Editing a helical minibinder against archaeal PurS

The target was an archaeal PurS, a subunit of phosphoribosylformylglycinamidine synthase: MARASNGKFLVQVIIENKPYINDPEGETIHRDLVVKGGYSDVKAVRSAKMLKMTVNAGSEKEAEKTVQKLCEELRIFNPVVSNCTIKAQKAD

The starting design was an 88-residue minibinder: SVEFLIEGAENPIEQLQRVIDHYDEKLQEAVDEGDKDKFAYYLNESQSAFIEAQAIVIEEGGEEEIEEAKELIDEAEERQGALLERLQ

This is the structural model for those sequences.
């Protein structure tokens, strides 16, 4: 059955290592730039990768399900050591 | 880029295996040294390299090679988790 595929959505996929894994880039930014720059109230910095996927879909929920499924099937991140967070919005 | 790791490999599965072996070695070195920053560096590098090697398998291989690649990567990622536990 054909369904209306009349929306375009930006799906953000944020991939970050689990908290107990060191993050040298985040530590360098925190220690050497942020704290030394006078922002000692910032207590930690962690880095993450963001993938931006443009998805044709009938709804935000449909776009999220498509991306969730591909993330599970295609090994675009390592689930043993990383977490993946997915958020869809209407495309600009 | 994984180009230097796969030079001379005869097929995409061999290329993937060489990439896996390289990062197994580097992560083991980090564990042996107790070097958590080195471990994180090579862990992150391996994720990009596995994506690149898997893409070659998908482009050049058949359905059987694609499934084999997934299994090899799953096993490598489980070994990475085990190494991480030793480092902790």

The site on the target was mostly loop, with one stretch at Tyr20 to Asn22 and another at Arg75 to Val81. Around these lay Pro24, Glu73 and Leu74 in helices and Asn17, Lys49 and Ser82 in strands. The binder faced this surface with its second and third helices.

Nothing was measured in a lab, so every structure and outcome here is a computer prediction. Each candidate carried one binder edit and was compared with the parent sequence, the best design up to that point. An edit was carried forward only if it improved on the parent.

1. With Lys70Glu in place, predicted binding stayed level. On the binder's third helix, Lys70 had only grazed the target's Glu73, and glutamate made no lasting contact. Reversing the charge probably mattered little because this side chain was hardly engaged.

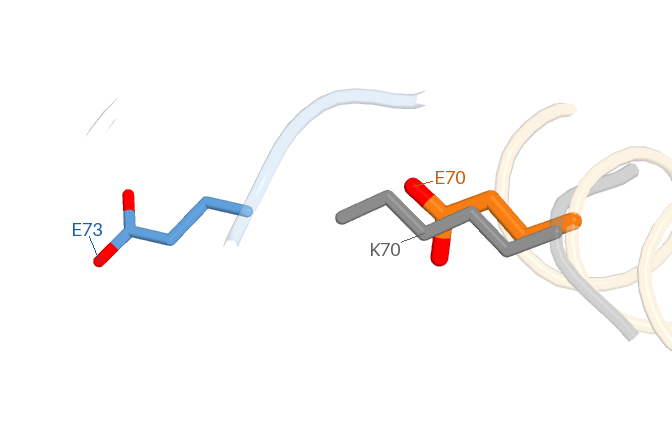
Lys70Glu beside the target's Glu73, with the old side chain in gray, the new one in orange and target residues in blue. Only one of the repeated predictions is pictured each time, with dashes for its possible hydrogen bonds; the text follows the consensus of the predictions, so the two can differ.

2. The Gln54Phe variant's predicted engagement with the target intensified greatly. On the second helix, Gln54 had brushed the target's Leu74 and Arg75, whereas phenylalanine packed against Leu74, plausibly burying nonpolar surface that an amide covered poorly. Elsewhere, binder Gln47 gained a hydrogen bond to target Asn17, binder Lys70 settled against target Arg75, and binder Glu77 lost its salt bridge to that arginine. This became the parent sequence.

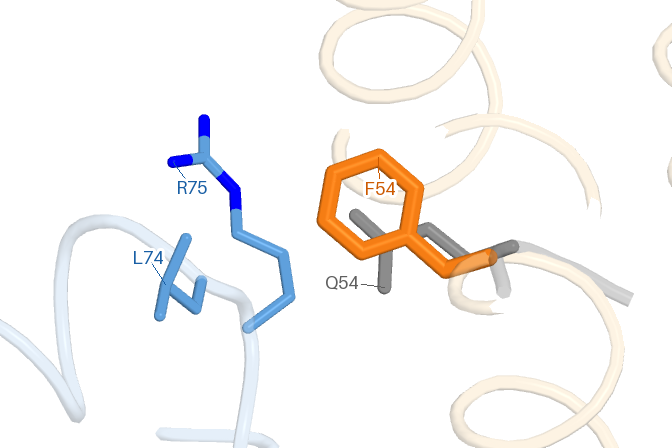
Gln54Phe with the target's Leu74 and Arg75.

3. With Lys70Met, the binder appeared to bind less tightly in the model. Methionine kept lysine's packing against the target's Arg75 and removed a pairing of positive charges, which might have been expected to help. However, the hydrogen bond from binder Gln47 to target Asn17 disappeared, and the local contacts did not explain the decline.

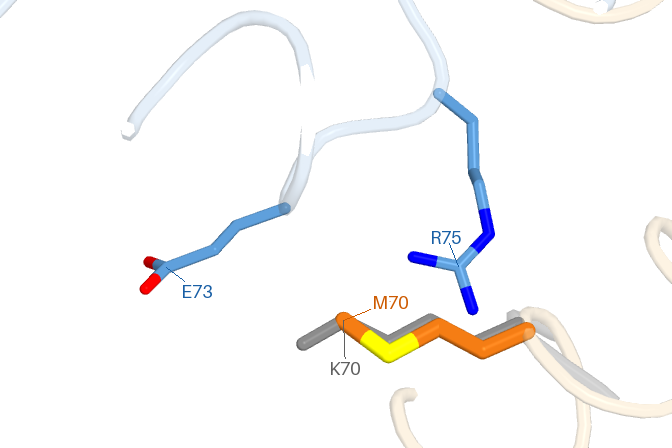
Lys70Met with the target's Glu73 and Arg75.

4. With Asp74Trp in place, predicted binding fell sharply. Asp74, on the binder's third helix, had formed a salt bridge with the target's Arg75, which tryptophan scarcely reached. Binder Lys70 also came off that arginine. Binder Glu77 regained its own bridge to Arg75, but this was apparently no substitute for a carboxylate at position 74.

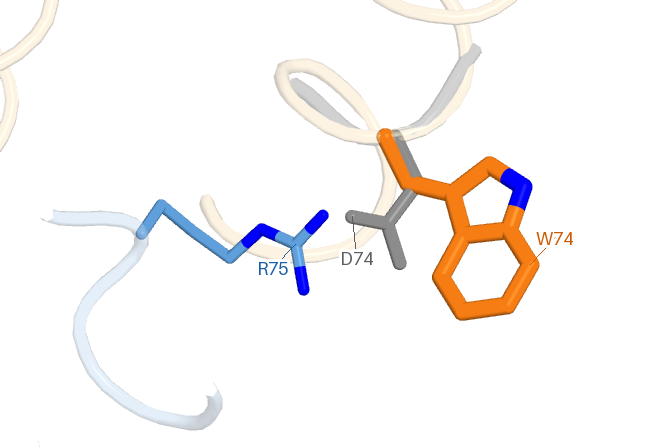
Asp74Trp with the target's Arg75.

5. The Glu77Ile variant's predicted engagement faded badly. On the third helix, glutamate had rested on the target's Asn78, and isoleucine touched both Asn78 and Val80. Farther away, binder Asn44 and Gln47 lost their hydrogen bonds to target Asn17, and binder Lys36 left target Asn22. A branched, nonpolar side chain may have shifted how the whole binder sat.

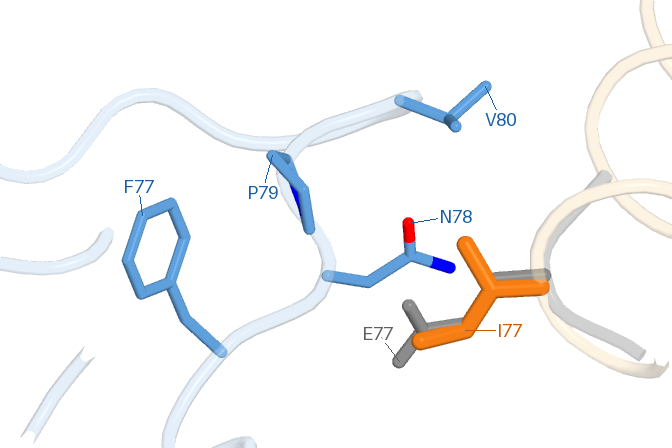
Glu77Ile with the target's Phe77, Asn78, Pro79 and Val80.

6. With Phe54Leu, the binder appeared to bind much less tightly in the model. Leucine still packed on the target's Leu74 and added Arg75, while binder Ile51 gained contact with target Ile76 and binder Gln47 lost its bond to target Asn17. The ring may have fitted better in this parent, but the contacts gave no clear reason for so large a drop.

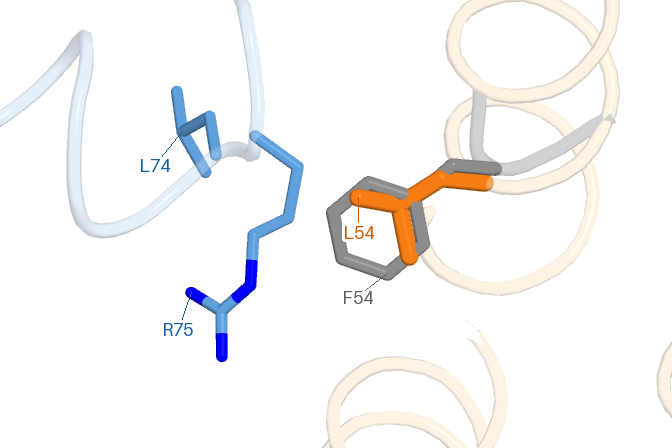
Phe54Leu with the target's Leu74 and Arg75.

7. With Glu77Asn in place, predicted binding rose. Glutamate had simply leaned on the target's Asn78, while asparagine both packed and hydrogen-bonded there. A short amide can donate as well as accept hydrogen bonds, which probably suited this partner. Binder Gln47 also left target Asn17 and Asn78 and bonded to Ser82. This became the parent sequence.

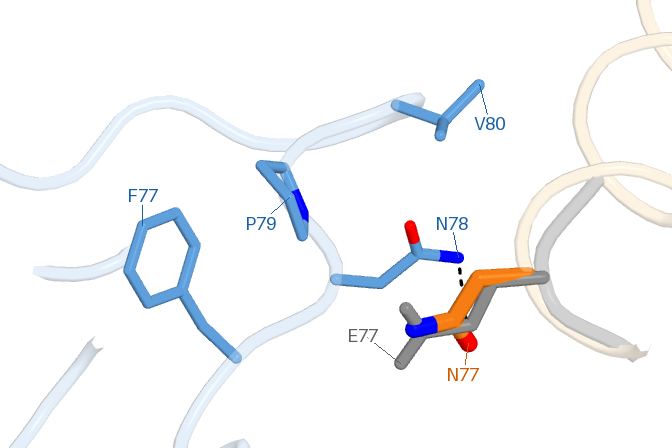
Glu77Asn with the target's Phe77, Asn78, Pro79 and Val80.

8. The Lys70Trp variant's predicted engagement faded steeply. In this parent, Lys70 formed a salt bridge with the target's Glu73 and lay against Arg75. Tryptophan kept the Arg75 contact and traded the bridge for a hydrogen bond to the Glu73 backbone. Together with the methionine result, this suggested that large hydrophobic groups sat poorly beside these charged residues.

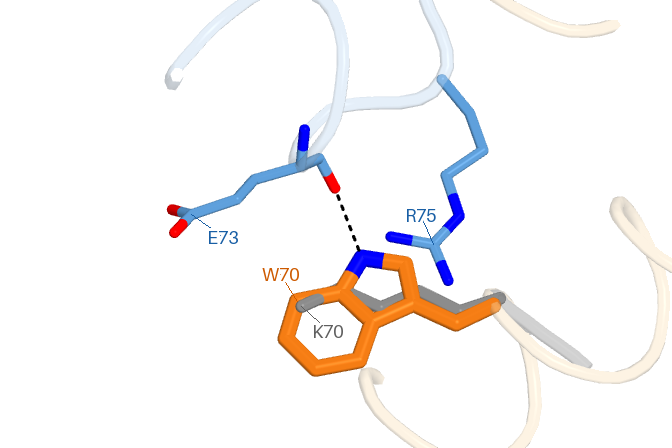
Lys70Trp with the target's Glu73 and Arg75.

9. With Lys70Gly, the binder appeared to bind about as tightly in the model. Glycine gave up the salt bridge to the target's Glu73 and nearly all contact with Arg75. Lysine's attraction to one may have been offset by repulsion from the other. Either way, losing the bridge alone seemed an unlikely explanation for tryptophan's result.

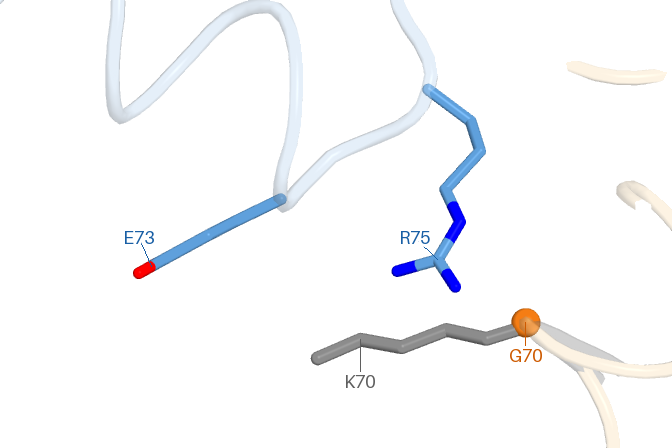
Lys70Gly with the target's Glu73 and Arg75.

10. With Lys70Arg in place, predicted binding held level. Arginine replaced the salt bridge with a hydrogen bond to the backbone of the target's Glu73, and still lay against the like-charged Arg75. Tryptophan had made similar contacts, so the difference probably lay in arginine being flexible and comfortable in water.

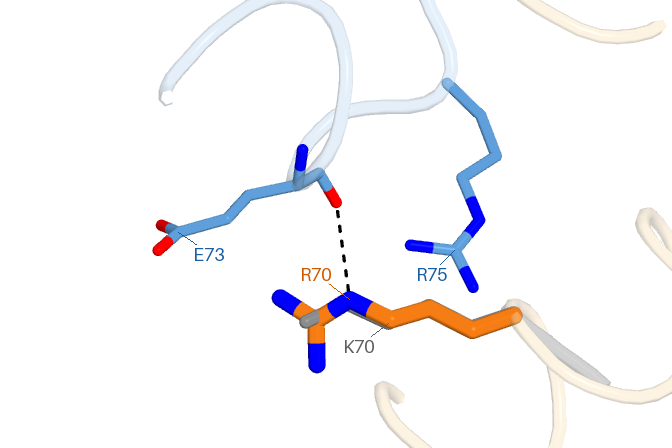
Lys70Arg with the target's Glu73 and Arg75.

11. The Phe54Pro variant's predicted engagement dropped a long way. The packing on the target's Leu74 vanished, and proline held no contact of its own. Lacking a backbone NH, it may also have distorted the second helix. Binder Ser48 found a hydrogen bond to target Lys49 and binder Gln47 switched back from target Ser82 to Asn17, without making up the loss.

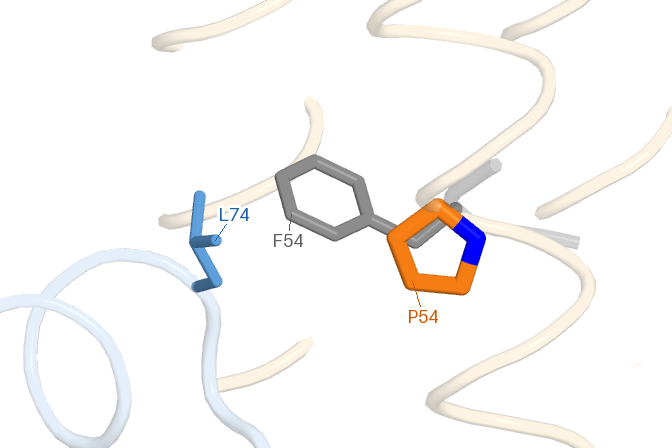
Phe54Pro with the target's Leu74.

12. With Phe54Leu, now in the parent carrying Asn77, the binder appeared to bind about as tightly in the model. Leucine only skimmed the target's Leu74 and Arg75, where phenylalanine had packed on Leu74. The same edit had been very costly in candidate 6, and the contacts did not account for the difference. It could have reflected the changed background or variability in the prediction.

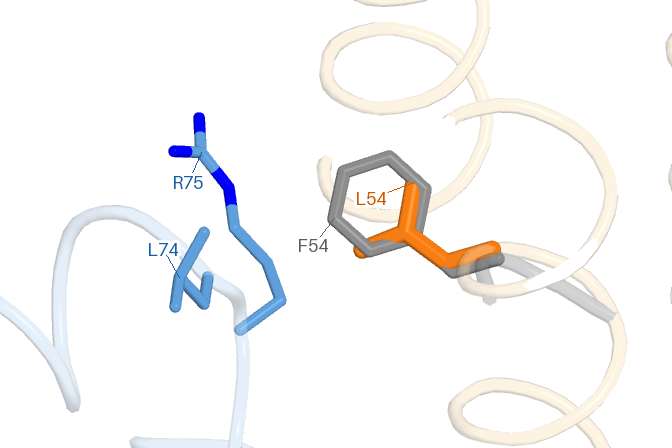
Phe54Leu in the Asn77 background, with the target's Leu74 and Arg75.

13. With Asp37Leu in place, predicted binding fell heavily. On the second helix, Asp37 had hydrogen-bonded to the target's Asn22 and packed on Pro24. Leucine merely rested on Asn22, and binder Lys36 lost its contact there. Those interactions seemed to be worth more than relief from the target's nearby, negatively charged Glu27.

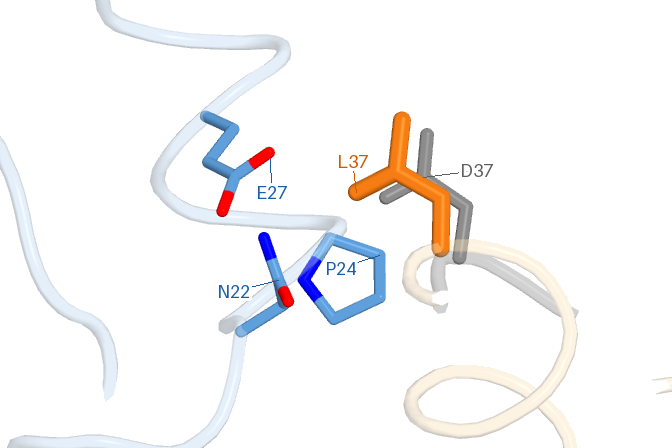
Asp37Leu with the target's Asn22, Pro24 and Glu27.

14. The Leu84Ala variant's predicted engagement intensified. Near the end of the third helix, leucine had packed against the target's Tyr20 and Ile21, whereas alanine only brushed these and Val81. Less contact does not in itself explain a gain, though leucine may have been crowding the loop, and alanine suits a helix well. This became the parent sequence.

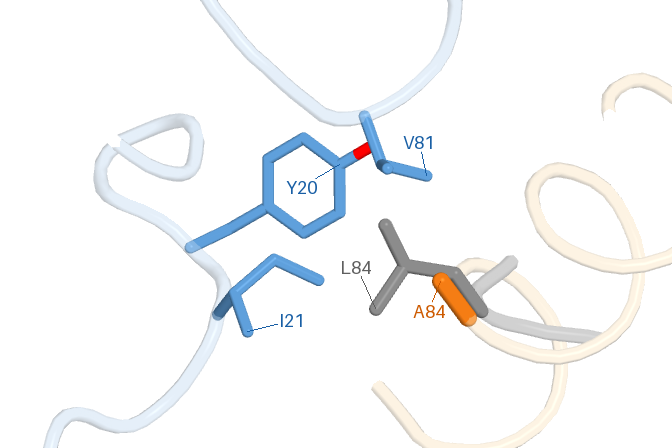
Leu84Ala with the target's Tyr20, Ile21 and Val81.

15. With Ala40Gly, the binder appeared to bind just about as tightly in the model. On the second helix, alanine had nestled against the target's Asn22 and Pro24, and glycine lightly touched these and Ile21. Binder Asn77 added a backbone hydrogen bond with target Asn78. The methyl group at position 40 seemed dispensable.

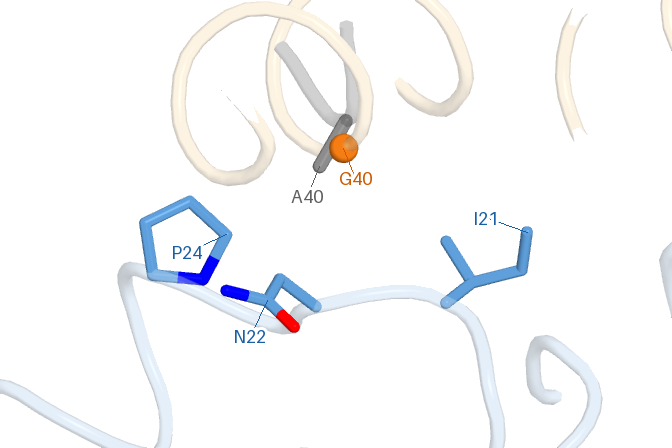
Ala40Gly with the target's Ile21, Asn22 and Pro24.

16. With Asn77Ser in place, predicted binding fell. Serine still sat against the target's Asn78 but no longer hydrogen-bonded to it, perhaps because it was too short. Of the residues tried here, only asparagine made that bond, which supported it as the source of the earlier gain.

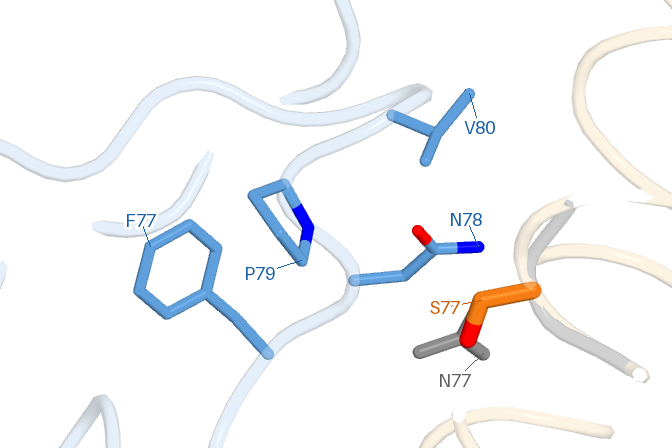
Asn77Ser with the target's Phe77, Asn78, Pro79 and Val80.

17. The Phe54Val variant's predicted engagement faded. Valine lost the packing on the target's Leu74 and made no stable contact in its place. Being hydrophobic was apparently not enough without the length to reach across, and valine's branching also favors a helix less.

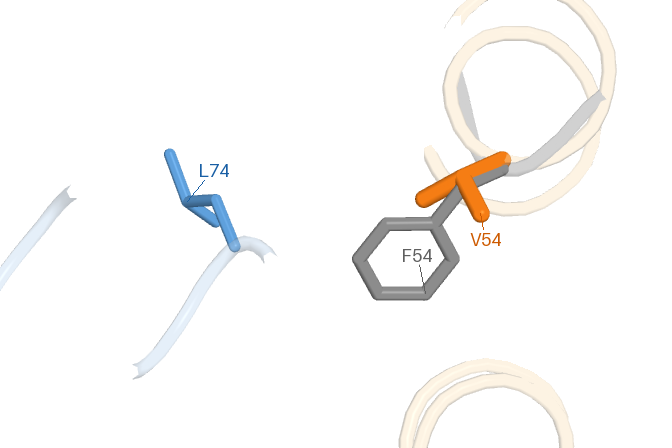
Phe54Val with the target's Leu74.

18. With Ala40Leu, the binder appeared to bind far less tightly in the model. Leucine kept alanine's contact with the target's Pro24 but lost Asn22. The hydrogen bonds from binder Asp37, Asn44 and Gln47 to target Asn22, Asn17 and Ser82, respectively, all disappeared. Since glycine had been tolerated, the likely cause was extra bulk wedging the helix away.

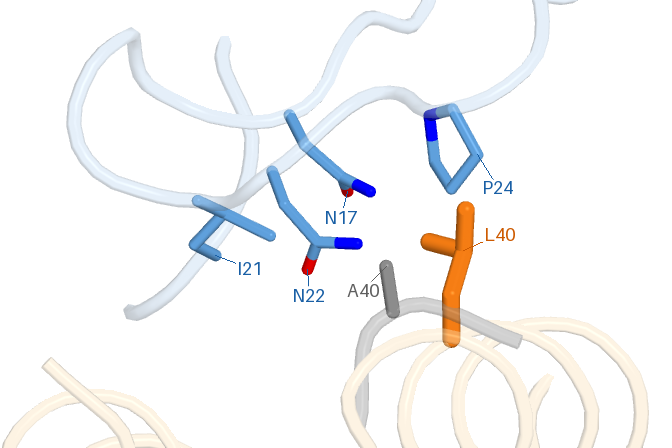
Ala40Leu with the target's Asn17, Ile21, Asn22 and Pro24.

19. With Phe39Gly in place, predicted binding fell. This second-helix phenylalanine had made only glancing contact with the target's Ile21, and glycine made none that persisted. So small a loss hardly explained the result. The ring may have supported the binder's own fold, or glycine may have loosened the helix.

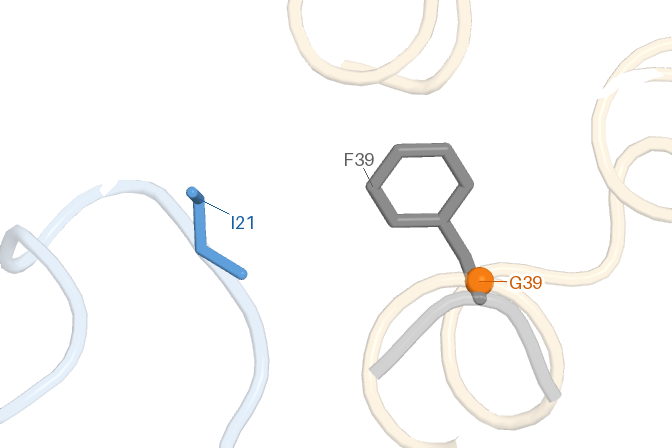
Phe39Gly with the target's Ile21.

The best design overall was candidate 14, which combined Gln54Phe, Glu77Asn and Leu84Ala. It was predicted to bind far better than the start, with a confidently modelled interface.

Its sequence was: SVEFLIEGAENPIEQLQRVIDHYDEKLQEAVDEGDKDKFAYYLNESQSAFIEAFAIVIEEGGEEEIEEAKELIDEANERQGALAERLQ

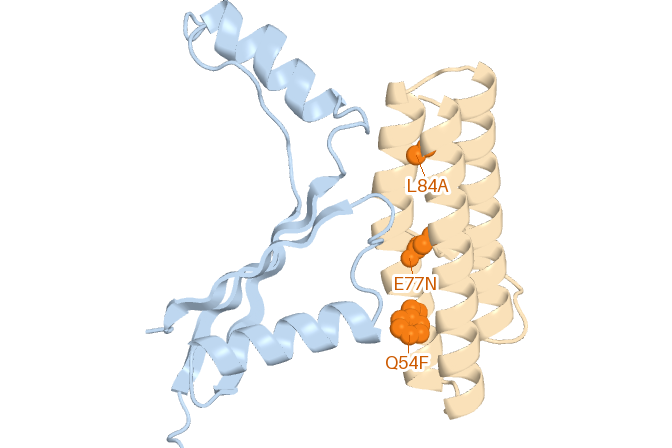
The final complex, with the target in pale blue, the binder in pale orange and the side chains that differ from the start as orange spheres.

For this target, the predictions favored a large nonpolar side chain at binder position 54 to cover the target's Leu74. Phenylalanine was the most dependable, leucine matched it in only one background, and valine and proline fell short. They also favored specific polar pairings: binder Asp37 with target Asn22, binder Asp74 with target Arg75, and binder Asn77 with target Asn78. Hydrophobic replacements were very costly at all three. Binder Asn44, Gln47 and Gln80 added hydrogen bonds to target Asn17, Ser82 and Asn78, and binder Leu43 packed on target Ile21 and Val81, though these were never edited.

Facing the target's Tyr20 to Pro24 stretch, the predictions favored small side chains, with alanine or glycine at binder position 40 and alanine over leucine at 84, while Phe39 was better left in place. Binder position 70 tolerated either charge or no side chain, but not methionine or tryptophan. The main thing to avoid was hydrophobic bulk at polar or close-fitting positions.